Side-chain substitutions in a minibinder against an acetyltransferase

The target was ribosomal-protein-alanine N-acetyltransferase from Mucilaginibacter.

Target sequence: MHILNTDRLGLRGLLESDAPQILALRSNAEVNKHLDRAANTTVDEALSFIKKIEAIVGNNEGFYWAITLKDQDDLIGTICYWNLNAANKSAEIGYELHPDYQGQGFMQEAISAVLAFGFNDQHFELITACPKQGNESSVKLLKKTGFSLTGDFTDTETGSTYLDFRMNKADYLKGLS

Starting binder: GKRVLSEEEERELYSSLGEIAARSEEAAREYWEALRERFELPELTPERIEEAIEYQRELRREFQ

Computed backbone of the complex, before any changes:
Amino acid sequence: MHILNTDRLGLRGLLESDAPQILALRSNAEVNKHLDRAANTTVDEALSFIKKIEAIVGNNEGFYWAITLKDQDDLIGTICYWNLNAANKSAEIGYELHPDYQGQGFMQEAISAVLAFGFNDQHFELITACPKQGNESSVKLLKKTGFSLTGDFTDTETGSTYLDFRMNKADYLKGLS
Amino acid sequence: GKRVLSEEEERELYSSLGEIAARSEEAAREYWEALRERFELPELTPERIEEAIEYQRELRREFQ
Repeated sequence: MHILNTDRLGLRGLLESDAPQILALRSNAEVNKHLDRAANTTVDEALSFIKKIEAIVGNNEGFYWAITLKDQDDLIGTICYWNLNAANKSAEIGYELHPDYQGQGFMQEAISAVLAFGFNDQHFELITACPKQGNESSVKLLKKTGFSLTGDFTDTETGSTYLDFRMNKADYLKGLS
Repeated sequence: GKRVLSEEEERELYSSLGEIAARSEEAAREYWEALRERFELPELTPERIEEAIEYQRELRREFQ
């Protein structure tokens, strides 16, 4: 369990009691707008998701945080590392935030904490992010955070195009100045 | 002899295969063949590439 804190946020592990807020995120049309997943999950689907994440984290195959406002229990979003590759010391960041909390700098604040964790604590050498093409808010956020666009790829089954954003450790360290 | 991988190690390589293959099948074949020089891994078939891509697609749905 890796707990992180920022000026305004707590980042903690998922709990089964998060199922209503997870459902609120994963059923929300605006949240799902640029993701290739089904809307309209049930509470039982949210619980199954939480259990799946607990197993992945328990197997050291990823890191997953609930985002809360400091000193509050309610999950307002999530942020994670997945696609861990030990040979390259790389991981992919993923994140989502309930619309009521967007536009207030919360996700940039969460990403900054998670980048510090990845590069300094986990000794990652490369962190990637793959937003769907057209997800302008995520693209702006990644560029502002210091990620560079390096390519793209298209899923031949869905036709969705994803953008390859990258940040290496040298780039991260330069951005700290 | 080549080393036999744990289940965790194998899952990581399979996930990486899918990530690479989604971008380039040629790169995926090169990646897998280099690994087969060091580890006991099955030969890469078109079916295994598609399975790895589908596995990566499922993960992206959950994590992105």

All structures and binding outcomes here are computer predictions from a model of the interface, not measurements.

The first variant changed binder serine 15 to phenylalanine, alanine 22 to serine and phenylalanine 63 to alanine. It was predicted to bind far worse. Phe63 had filled a hydrophobic patch formed by the target's Ile53, Ile56, Tyr64, Cys80 and Trp82, which alanine is probably too small to cover. The binder could not be placed reliably, however, so its new contacts were unknown.

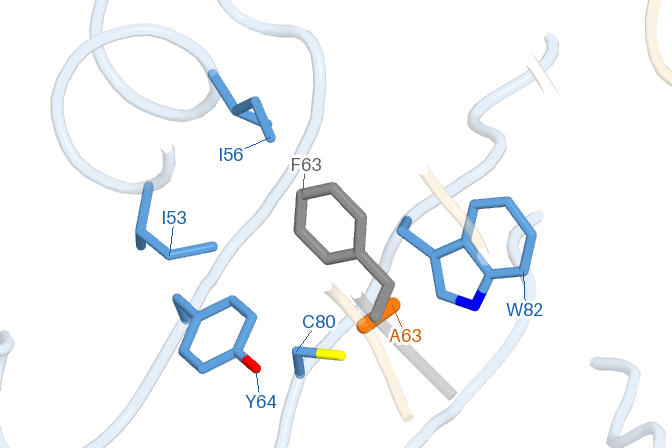
Phenylalanine 63 (gray) to alanine (orange), with target Ile53, Ile56, Tyr64, Cys80 and Trp82 in blue. Each close-up shows one of several predicted models, with close polar atoms joined by dashes; the text goes by what most predictions agree on, which may be fewer bonds.

Changing serine 15 to arginine and arginine 23 to proline was strongly disfavored by the calculation. Ser15 had hydrogen-bonded to target Asn83, while Arg23 had rested on target Phe153 and formed a salt bridge with Asp164. Proline lacks that charge and may have disrupted the first helix, though again no dependable structure emerged.

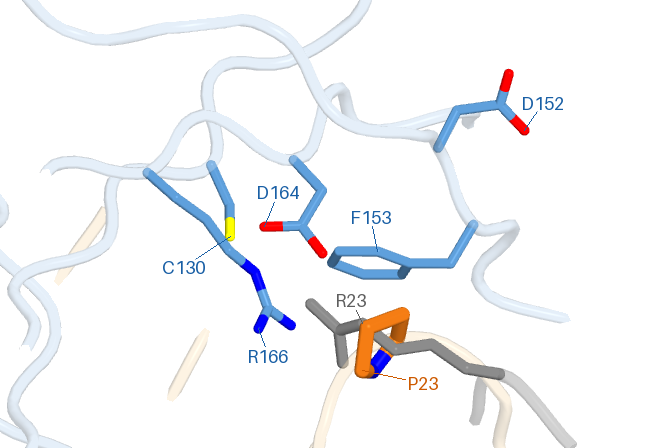
Arginine 23 to proline, near target Phe153 and Asp164.

A variant combining arginine 11 to glycine, glutamate 19 to aspartate, phenylalanine 63 to methionine and glutamine 64 to histidine was predicted to bind worse. Gly11 gave up a salt bridge with target Glu61, and glycine also tends to loosen helices. Met63 retained most of the hydrophobic patch, while His64 left target Leu35 and Cys130 for Arg26, Arg37 and Trp82. No single substitution could be blamed.

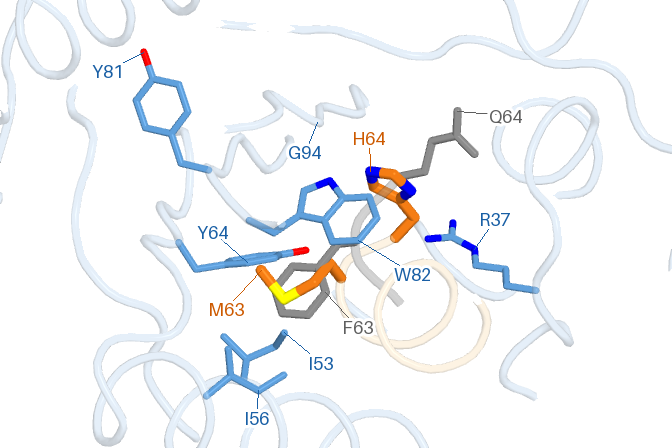
Phenylalanine 63 to methionine and glutamine 64 to histidine, with target Arg37, Tyr64 and Trp82.

Next came glutamate 19 to aspartate, arginine 23 to lysine, and glutamines 56 and 64 to phenylalanine, a set the calculation disfavored. The binder shifted, with both new rings against target Trp82. Lys23 stayed on target Phe153 but lost the salt bridge to Asp164, suggesting that positive charge alone could not replace arginine's reach and shape.

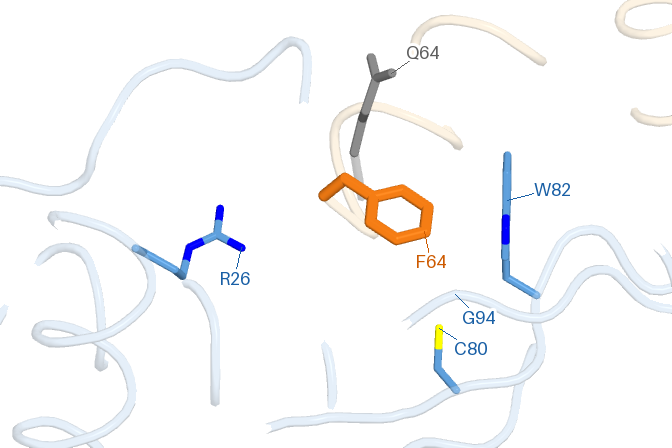
Glutamine 64 to phenylalanine near target Arg26, Cys80 and Trp82, with the old binder overlaid on the new pose.

Glutamate 12 to alanine, alanine 22 to valine, arginine 61 to glutamate and phenylalanine 63 to methionine together left predicted binding about the same. Ala12 let go of the target loop from Leu84 to Ala86, and Glu61 only grazed target Arg37, where arginine had packed. Val22 kept target Phe153, and Met63 covered the whole hydrophobic patch. The losses were either cheap or offset, and the starting design remained the current lead.

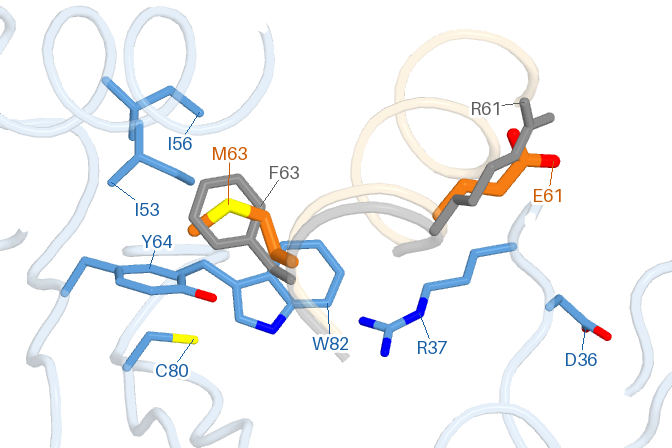
Phenylalanine 63 to methionine and arginine 61 to glutamate, with target Arg37, Tyr64 and Trp82.

Changing serine 15 to leucine, glutamate 19 to asparagine and alanine 22 to valine was favored by the calculation, and this variant became the current lead. Glu19 had sat near the target's Glu92, so neutral Asn19 plausibly relieved repulsion while adding a hydrogen bond to target Asn83. Aspartate, tried earlier, had kept the like charges together. Leu15 traded serine's hydrogen bond for packing against Asn83, and Val22 offered target Phe153 a larger nonpolar group.

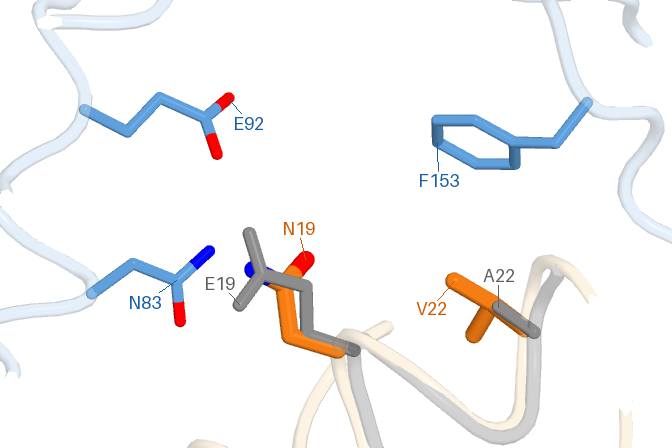
Glutamate 19 to asparagine and alanine 22 to valine, with target Asn83, Glu92 and Phe153.

On that background, serine 16 to glutamine with phenylalanine 63 to methionine was predicted to bind better, and both were kept. The longer Gln16 preserved a hydrogen bond to target Asn85 and also lay against it. Met63 occupied much the same patch as the ring had. Since methionine had also appeared in a disfavored variant and a neutral one, its own contribution was uncertain.

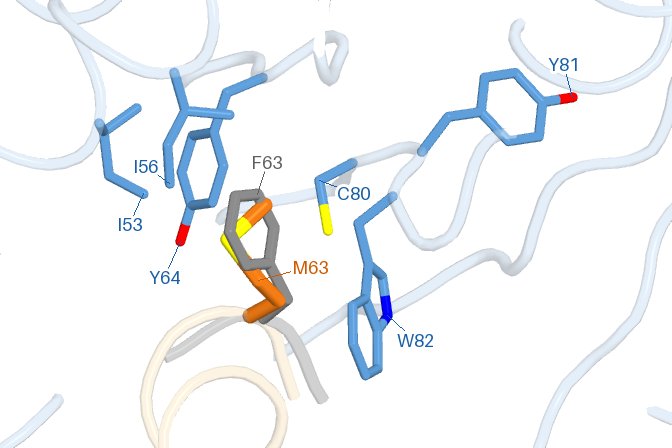
Phenylalanine 63 to methionine, among target Ile53, Tyr64, Cys80 and Trp82.

The next variant changed glutamate 50 to glutamine, glutamine 56 to phenylalanine, leucine 59 to methionine and glutamate 62 to aspartate. The calculation favored it, making it the current lead. Phe56 gave up a hydrogen bond to target Asn83 but set an aromatic ring against Trp82, and Met59 reached target Ile56 as well as Trp82. Asp62 kept the salt bridge to target Lys52 and lost the one to Arg26, while position 50 stayed out of contact. Better nonpolar packing may have outweighed the polar losses.

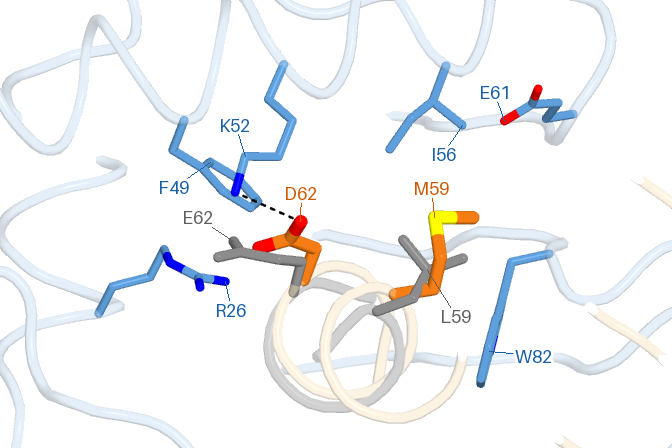
Glutamate 62 to aspartate and leucine 59 to methionine, with target Arg26, Lys52, Ile56 and Trp82.

With leucine 15 to proline and arginine 60 to alanine, the design was predicted to bind far worse. Ala60 still touched target Trp82 but lost Tyr162 and a salt bridge to Asp155. Leu15 had made little contact in the current lead, so any harm from proline probably came through the helix backbone. Consistent with that, nearby binder Glu12 lost much of its hold on the target loop.

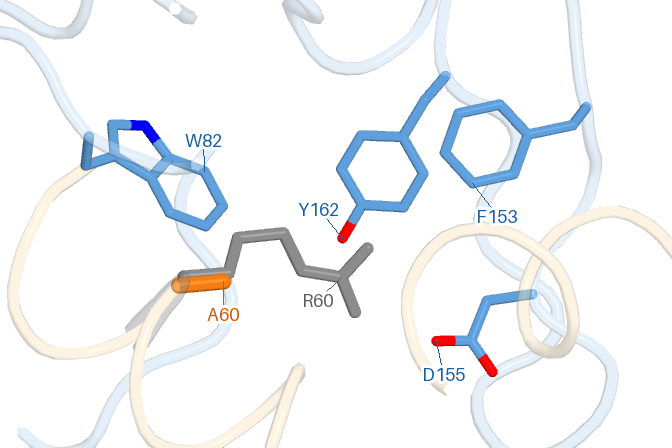
Arginine 60 to alanine, with target Trp82, Asp155 and Tyr162.

Arginine 48 to leucine, glutamate 58 to arginine and arginine 61 to glutamate made no appreciable difference to predicted binding. Position 48 had no lasting contact before or after. Arg58 forfeited a salt bridge with target Lys52, while Glu61 stayed against target Arg37 and hydrogen-bonded to Arg26 through its own backbone. The lost bridge therefore seemed dispensable in this combination.

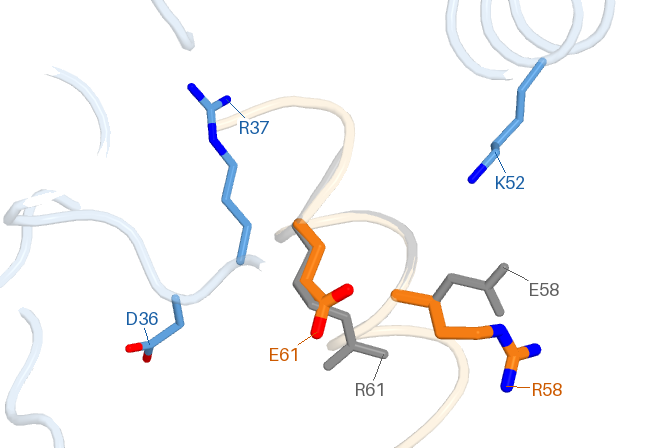
Arginine 61 to glutamate and glutamate 58 to arginine, with target Asp36, Arg37 and Lys52.

A variant carrying glutamine 16 to alanine, valine 22 to arginine and arginine 23 to glutamate was strongly disfavored by the calculation. Ala16 lost hydrogen bonds to target Asn83 and the Leu84 backbone, and the charge reversal at position 23 removed the bridge to target Asp164. Arg22 gained a salt bridge with target Asp155 and hydrogen bonds with Thr156, but these apparently could not compensate.

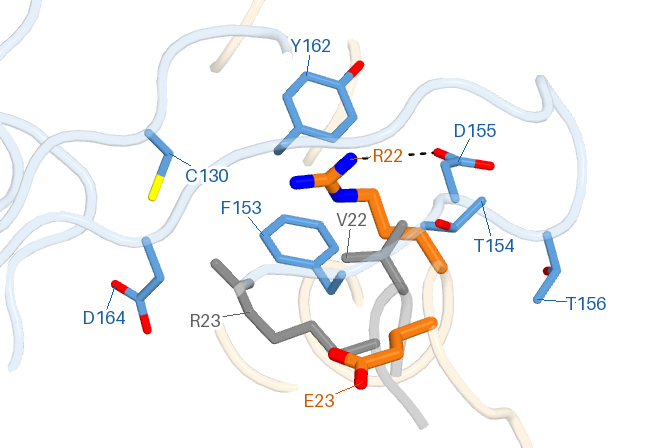
Valine 22 to arginine and arginine 23 to glutamate, with target Phe153, Asp155, Thr156 and Asp164.

Changing leucine 15 to glutamate, asparagine 19 to phenylalanine and methionine 59 to isoleucine gave a design predicted to bind far worse. The shorter, branched Ile59 no longer reached target Ile56. Glu15, like leucine, only brushed target Asn83, whereas Phe19 pressed against it. Binder Gln16 lost its hydrogen bonds to that loop, perhaps because the ring crowded it.

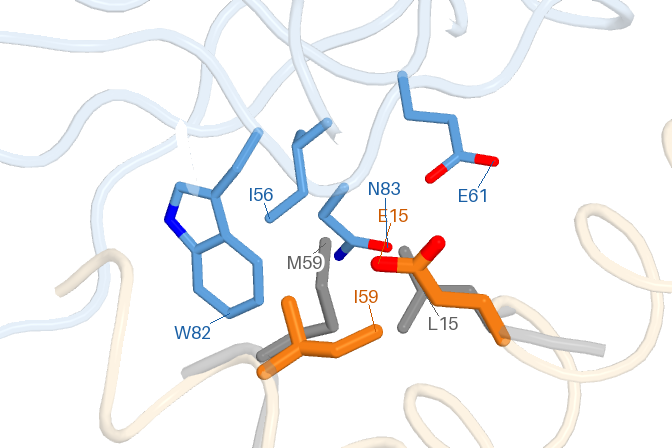
Methionine 59 to isoleucine and leucine 15 to glutamate, with target Ile56, Trp82 and Asn83.

Asparagine 19 to methionine with arginine 23 to histidine was disfavored by the calculation. Position 19 remained in marginal contact with target Asn83. His23 kept target Phe153 but, being shorter and mostly uncharged, made no salt bridge to Asp164. Lysine and glutamate had lost the same bridge, which pointed to its value, although position 23 was never changed alone.

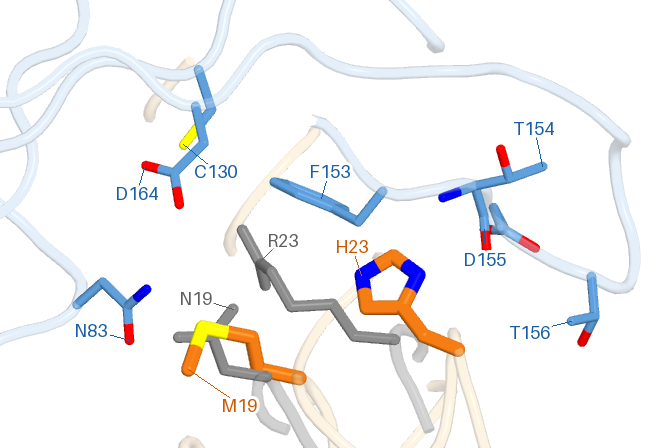
Arginine 23 to histidine and asparagine 19 to methionine, with target Asn83, Phe153 and Asp164.

The pairing of glutamate 12 to aspartate and tyrosine 55 to phenylalanine was predicted to bind worse. Asp12 lost the target loop from Leu84 to Ala86 and sat near the like charge of target Glu61, while Phe55 lost only a faint contact with that glutamate. Alanine 12 had shed the same loop contacts in a neutral variant, so repulsion may have mattered more than their loss.

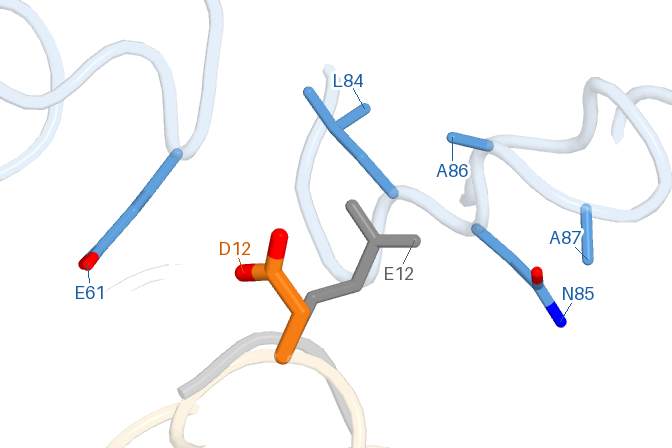
Glutamate 12 to aspartate, with target Glu61, Leu84, Asn85 and Ala86.

Arginine 11 to serine, glutamate 12 to threonine and leucine 15 to threonine were together strongly disfavored by the calculation. Ser11 replaced the salt bridge to target Glu61 with a hydrogen bond, Thr12 kept only a light touch on target Leu84, and Thr15 skimmed target Asn83 as leucine had. All three new residues are also poorer helix formers, which may have added to the cost.

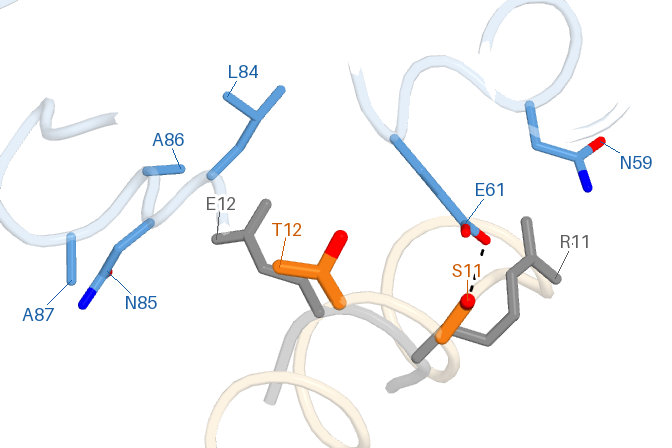
Glutamate 12 to threonine and arginine 11 to serine, with target Glu61, Leu84 and Ala86.

The best design overall was thus the one that had accumulated Leu15, Gln16, Asn19, Val22, Gln50, Phe56, Met59, Asp62 and Met63. It was predicted to bind far better than the starting binder, with a confidently modelled interface.

Final binder: GKRVLSEEEERELYLQLGNIAVRSEEAAREYWEALRERFELPELTPERIQEAIEYFREMRRDMQ

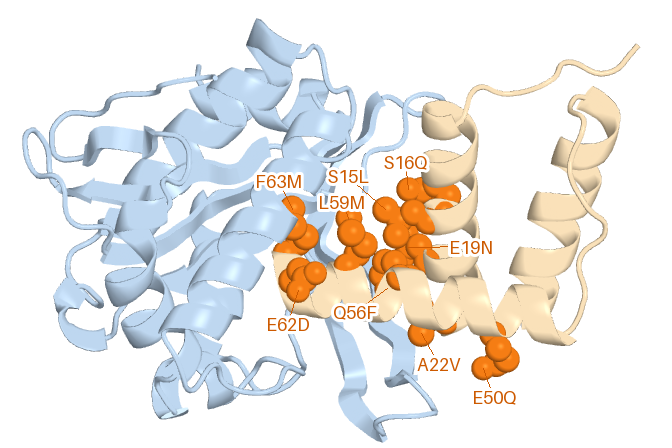
The final complex, with the target pale blue, the binder pale orange and side chains that differ from the start as orange spheres.

For this target, the predictions favored large nonpolar side chains on the binder's third helix: Phe56, Met59 and Met63 around target Trp82 and the adjoining hydrophobic patch. Charged residues flanked them, with binder Arg57 and Arg60 pairing with target Asp155, and an acid at position 62 with target Lys52. On the first helix, they favored Arg11 opposite target Glu61, Glu12 and Gln16 along the target's Asn83 to Ala86 loop, a small neutral amide at 19, and Val22 and Arg23 on target Phe153, the arginine also reaching Asp164.

They disfavored variants with proline or glycine in the first helix, alanine at 60 or 63, aspartate at 12, an acidic or bulky residue at 19, or any tested replacement of Arg23. Because substitutions always came in groups, each of these preferences remained an inference.